Mutating a minibinder against a TetR/AcrR family regulator

The target is a TetR/AcrR family transcriptional regulator from Enterobacterales.

Target sequence: MSNPQDDEVREKTKERRKQVLDAAANCFRKEGFHGCSIAKISKAAGMSPGHIYYHFANKEAIVEALVAQQEHTLLELVNDIAAAPPDEALVDSLTRQTERMIEHHTSLDFVGLWLEIVAEAARNPSVAKLLQLSHKNIAAQFDEQLIKRSNTSNAEEFRKLSGKMDIIALIFSGLSQHVVTRANEDKIDYKRLSETINGVIKHLFKT

Starting binder: MSRRNERRAERLLKKAIKIAEKLERRIRRRRDRDDDDDDDDRDDDDRDDDDDYDARYARALALRLASLLEQVARLQ

Predicted structure:
Amino acid sequence: MSNPQDDEVREKTKERRKQVLDAAANCFRKEGFHGCSIAKISKAAGMSPGHIYYHFANKEAIVEALVAQQEHTLLELVNDIAAAPPDEALVDSLTRQTERMIEHHTSLDFVGLWLEIVAEAARNPSVAKLLQLSHKNIAAQFDEQLIKRSNTSNAEEFRKLSGKMDIIALIFSGLSQHVVTRANEDKIDYKRLSETINGVIKHLFKT
Amino acid sequence: MSRRNERRAERLLKKAIKIAEKLERRIRRRRDRDDDDDDDDRDDDDRDDDDDYDARYARALALRLASLLEQVARLQ
């Protein structure tokens, strides 16, 4: 039903929307949330303020889209766990992803942006709600995979399993913060850190 | 050379595991409170302070856990 002209316009609109998001992310990293006006984002994106407003009503809508990008990245991880061979233990499916998660959560591009969003959430209830809803959605989709991959129907055992996923999420959140605050800036061997983290994950799954 | 680092790595890893277990208990405790709903027995002042302390304490534990895991990785 759609004609090629409509498809081309939709693709250009997606490209322009991404262009705004990339400019906003860079601006937030450099200037912080409050130092970054629509006018600055407009100039950085090479687009008029009217074109920015076509895609996003305000800065909070831009933050919502950036949160959705991070959410999408984590949901791809959920999908990769769901696609694991059916005879693979859940803990092995999870621990195969650890190096990828370290790399993501320690990249300066991610850390710089995410810490700005988290700091704004501490004093901006609208941003806090965006992060809370995103966290709940990610957790719900992990829980759905836990149900599918688990052989237990015991509600207590399932709650213990879900709690372990929360601990894993906290490890990577703490790693993002640690990268910025640590005194030693020497690069860490991601493989060795992954092995160490996986040791803790495997321990948690035995209890 | 390697034996001293190996023993230190073991001690740090045991610490990290204890912190992870502490985090697990705190997360479970928060979930139990949320499920119980409408606990009228508690003093509001105590609960508000306890909830704020729990969130800051859990974040502090997560940061210490990340630091310990990094230290173990560097010794290996």

Both the structures and the effects of the mutations described here come from computer predictions, not measurements.

1. The first design is A62K, in the binder's second helix, where alanine rests against target L170. It underperforms the starting baseline in silico and is dropped. No reliable binding geometry emerges, probably because a long, charged lysine fits poorly against this nonpolar surface.

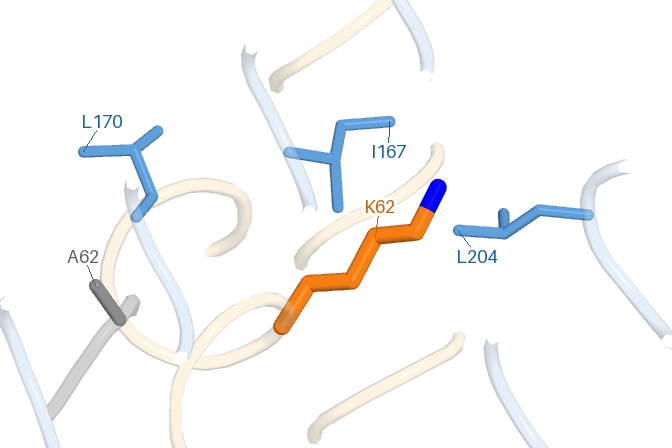
A62K laid onto the earlier design's pose, with the old side chain gray, the new one orange and target I167, L170 and L204 blue. Dashes in these pictures mark polar contacts in a single prediction; the text follows the consensus of the predictions, so the two can differ.

2. S67N changes a helix 2 serine that grazes target H178. Predicted binding is weaker, so serine stays. The binder cannot be placed with confidence, leaving the cause uncertain, though asparagine's low helix propensity may contribute.

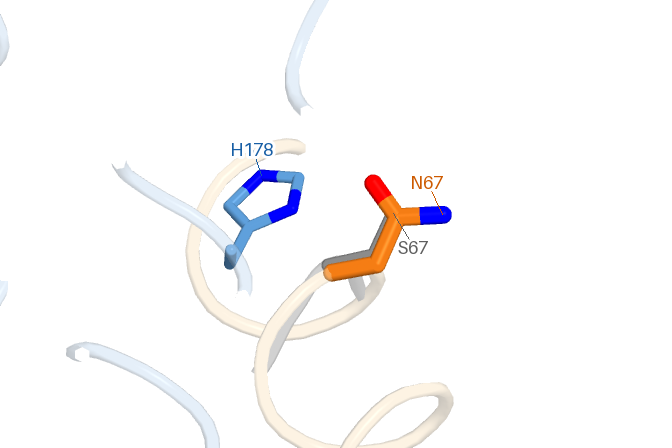
S67N beside target H178.

3. E24N+R31F alters helix 1, where E24 lies against target I167, and R31 hydrogen-bonds to target S162 and forms a salt bridge with target D166. Predicted binding is essentially unchanged, and the baseline stands. N24 still meets I167, while F31 leans on target R159, perhaps offsetting the lost polar contacts.

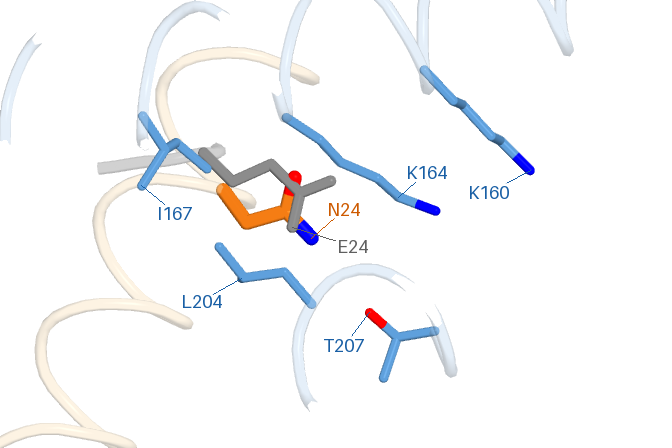
E24N with target K160, K164, I167, L204 and T207.

4. R59M replaces a helix 2 arginine that has no consistent target contact. This design greatly outperforms the baseline in silico and takes its place. Methionine only brushes target L170, S173 and Q177, so the gain may owe more to removing a charge beside a largely nonpolar patch. Binder E70 also picks up target L175 and loses its hydrogen bond to target H178.

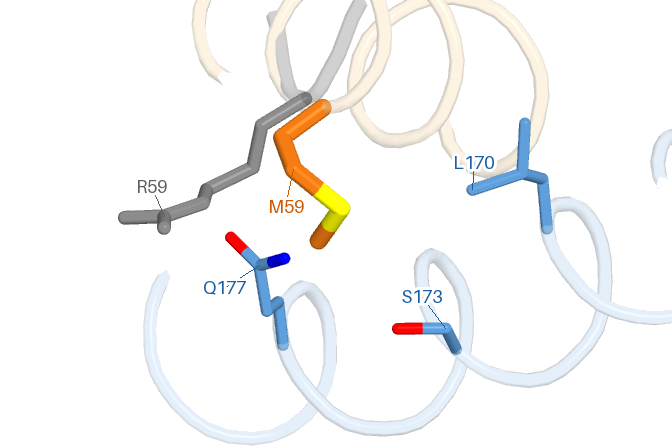
R59M near target L170, S173 and Q177.

5. A20W+A66P changes an alanine in each helix: A20 skims target I167, V200 and L204, and A66 sits against target G174 and L175. Predicted binding is much weaker, and both are discarded. There is no dependable complex to inspect. Proline probably distorts helix 2, but tryptophan could also crowd the interface.

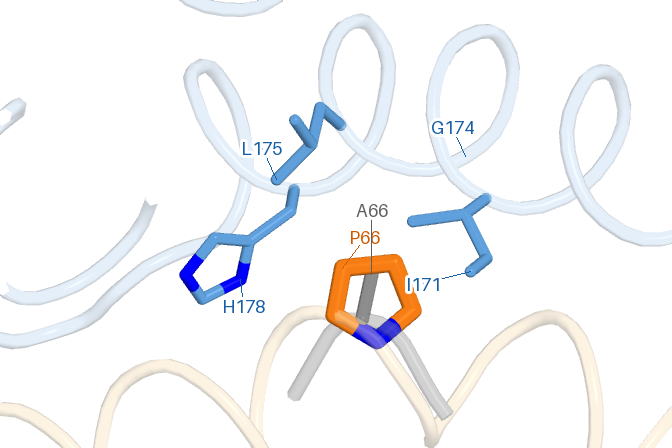
A66P with target I171, G174, L175 and H178.

6. In L13I+M59F+A66Q, helix 1's L13 starts out lightly touching target T196 and V200, M59 brushing target L170, S173 and Q177, and A66 covering target G174 and L175. The combination is predicted to diminish binding sharply and is not kept. Its placement is uncertain. Glutamine may be too long for position 66, although the other mutations cannot be cleared.

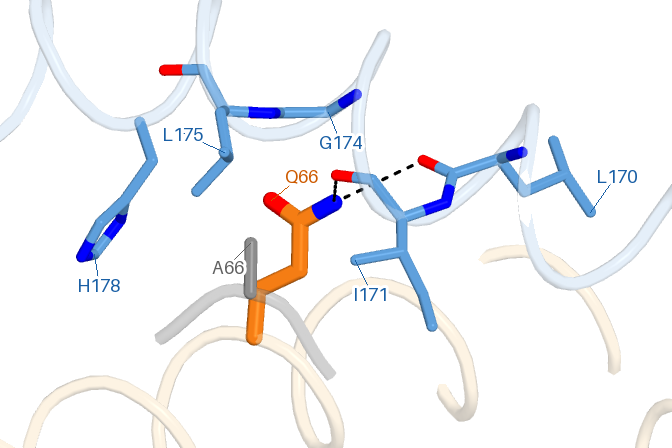
A66Q among target L170, I171, G174, L175 and H178.

7. L69F+E70Q changes neighbors in helix 2. L69 contacts target T196, while E70 meets target L175, H178, I188 and L193 and pairs with R182. The design underperforms badly in silico and is set aside. It yields no trustworthy binding geometry, possibly because of the added bulk, the lost charge or both.

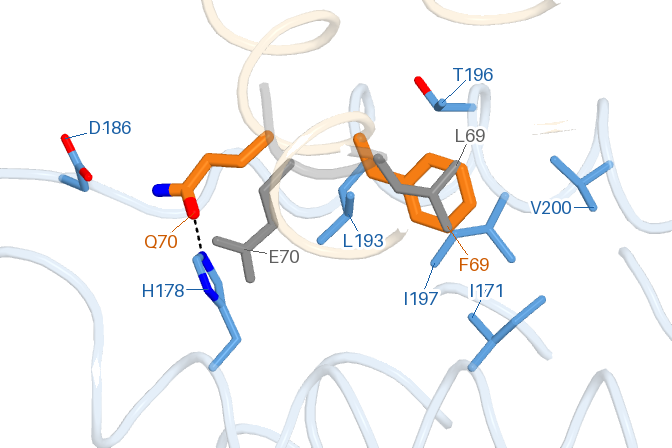
L69F+E70Q with target I171, H178, D186, L193, T196, I197 and V200.

8. R28V+D32R lies in helix 1. R28 forms a salt bridge with target E156, while D32 sits near that same acid and pairs with target R159. Predicted binding is stronger, making this the baseline. V28 rests on target K160, and R32 takes over the E156 bridge while lying against R159 despite their like charges. Binder E24 also gains a salt bridge to target K164. Rearranged charge pairs and added packing plausibly share the credit.

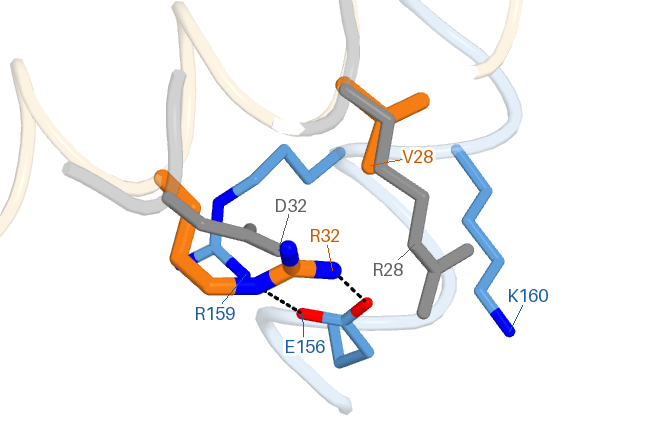
R28V+D32R facing target E156, R159 and K160.

9. A73N replaces an alanine late in helix 2 that nestles against target R192 and L193. Predicted binding is far weaker, so alanine remains. No convincing complex forms in the prediction, suggesting that this spot has little room for a larger side chain.

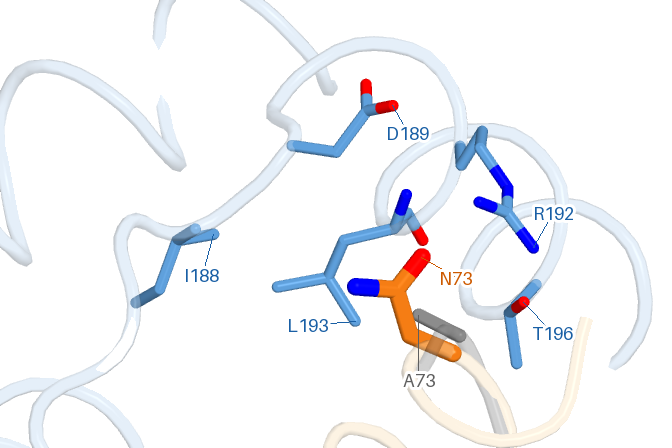
A73N with target I188, D189, R192, L193 and T196.

10. R8E+I17F+A66T spans both helices. R8 has no lasting target contact, I17 touches target H203, and A66 lies on target G174 and L175. Together the mutations are predicted to boost binding, and all are carried forward. E8 stays unengaged, but F17 spreads across target G199, V200 and H203. T66 keeps alanine's contacts, adds target H178 and hydrogen-bonds to the backbone of target I171. Binder A20 and L69 gain nonpolar contacts too, though R31 loses its hydrogen bond to target S162. F17 and T66 are the likely contributors, but neither is tested alone.

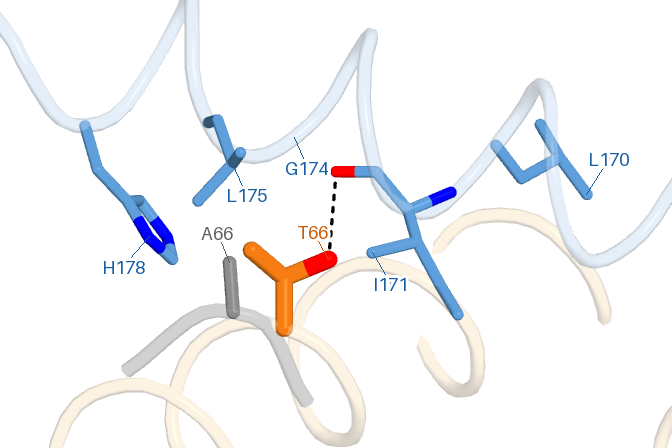
A66T beside target L170, I171, G174, L175 and H178.

11. E21D+A58I shortens a helix 1 glutamate that hydrogen-bonds to target H203 and enlarges a helix 2 alanine with no regular target partner. The pair outperforms the baseline in silico and is adopted. D21 preserves the hydrogen bond, and I58 just reaches target L170. These small differences do not clearly explain the gain.

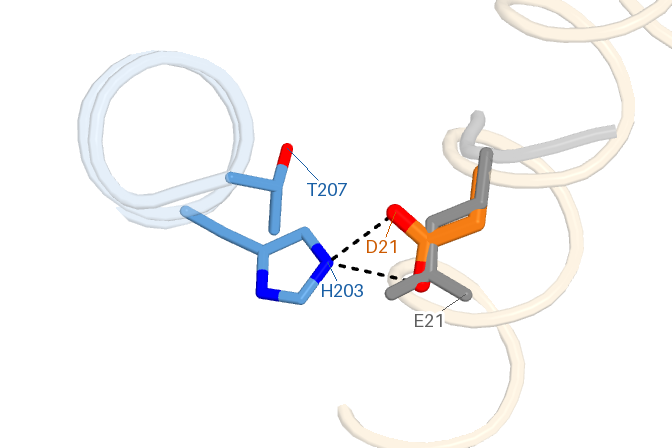
E21D near target H203 and T207.

12. K15E+Y57F changes one residue in each helix, neither in sustained contact with the target. Predicted binding holds about level, so the baseline is retained. The replacements also stay clear of the target, which probably explains their neutrality.

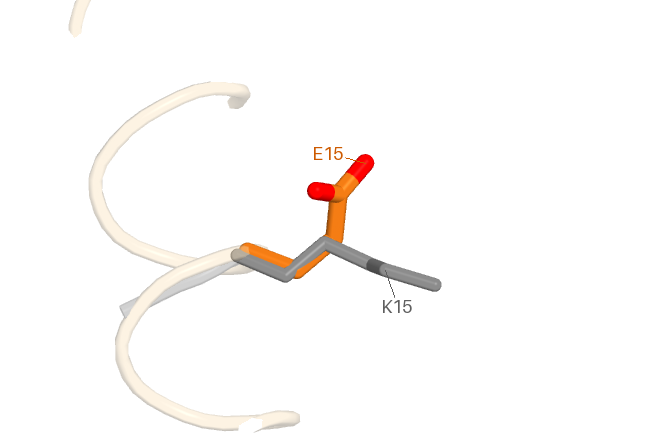
K15E, with no target residue close enough to draw.

13. R32N+A73L changes the arginine paired with target E156 and the alanine against target R192 and L193. Predicted binding is much weaker, and neither is kept. N32 hydrogen-bonds to target R159, but the salt bridge is gone. L73 retains alanine's partners, while binder E70 and R74 lose contact with target I188. Leucine may wedge the helix end away, consistent with A73N, though the lost bridge could matter too.

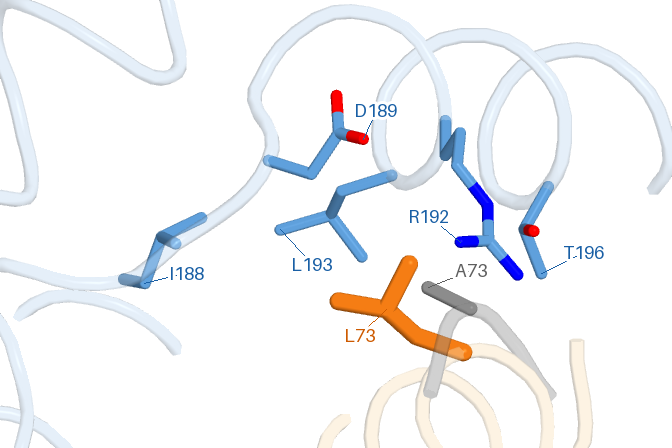
A73L among target I188, D189, R192, L193 and T196.

14. S67T revisits the helix 2 serine at the edge of target H178. The design roughly matches the baseline in silico and is not adopted. Threonine makes the same glancing contact, so a small hydroxyl side chain seems acceptable where asparagine is not.

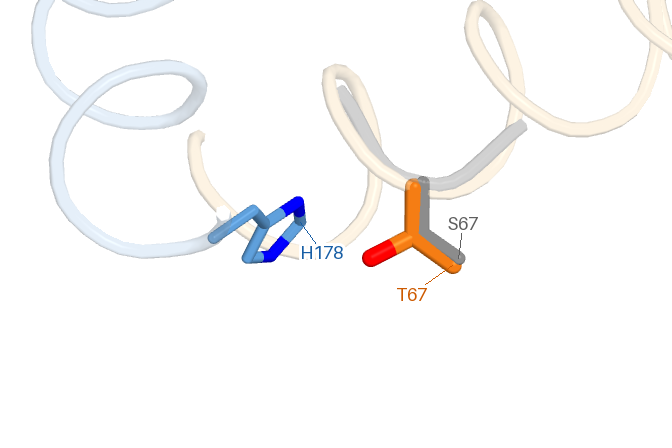
S67T next to target H178.

15. F17A+E70T trims the ring covering target G199, V200 and H203, along with the glutamate that contacts target L175 and I188 and again hydrogen-bonds to H178. This is predicted to diminish binding, and the baseline stays. A17 reaches only H203, T70 loses L175 and the hydrogen bond, and binder T66 slips off H178. Reduced reach at either mutated position could be responsible.

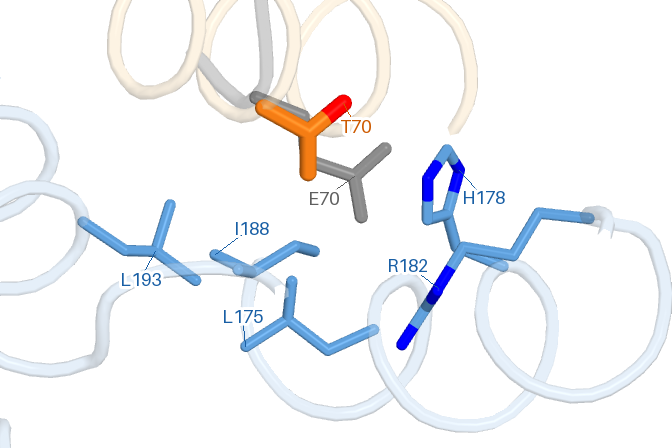
E70T with target L175, H178, R182, I188 and L193.

The best overall is design 11, which carries R8E+I17F+E21D+R28V+D32R+A58I+R59M+A66T. Its interface is confidently modelled, and its predicted binding is far stronger than the starting binder's.

Final binder: MSRRNEREAERLLKKAFKIADKLERRIVRRRRRDDDDDDDDRDDDDRDDDDDYDARYIMALALRLTSLLEQVARLQ

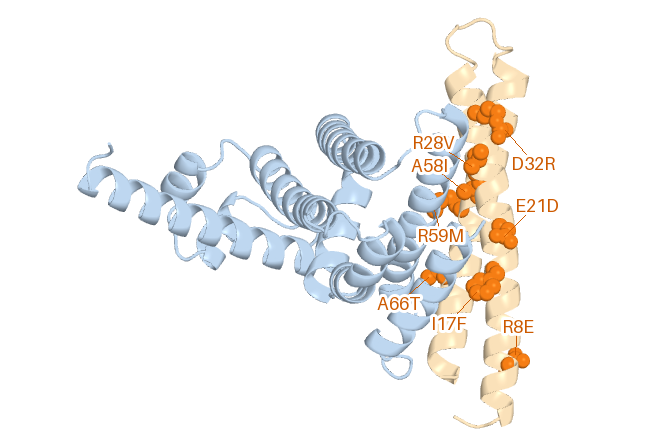
The final complex, with the target pale blue, the binder pale orange and side chains that differ from the start as orange spheres.

The predictions favor two helices covering the target's nonpolar surface around I167, L170, I171, L175 and V200. On binder helix 2, that means methionine rather than arginine at 59, leucines at 65 and 69, alanines at 62 and 73, and a compact residue such as threonine at 66. Glutamate at 70 has the reach to hydrogen-bond to target H178.

On helix 1, they favor an aromatic ring at 17 and an acid at 21 around target H203, with valine at 28 against target K160. Complementary charges line the edge, where binder E24, R31, R32 and D35 pair with target K164, D166, E156 and R159, respectively. Several of these preferences rest on combined mutations or modelled contacts alone.

They disfavor lysine at 62, asparagine at 67 and larger residues at 73. Proline or glutamine at 66 and replacements for E70 also look risky, although those appear only alongside other mutations.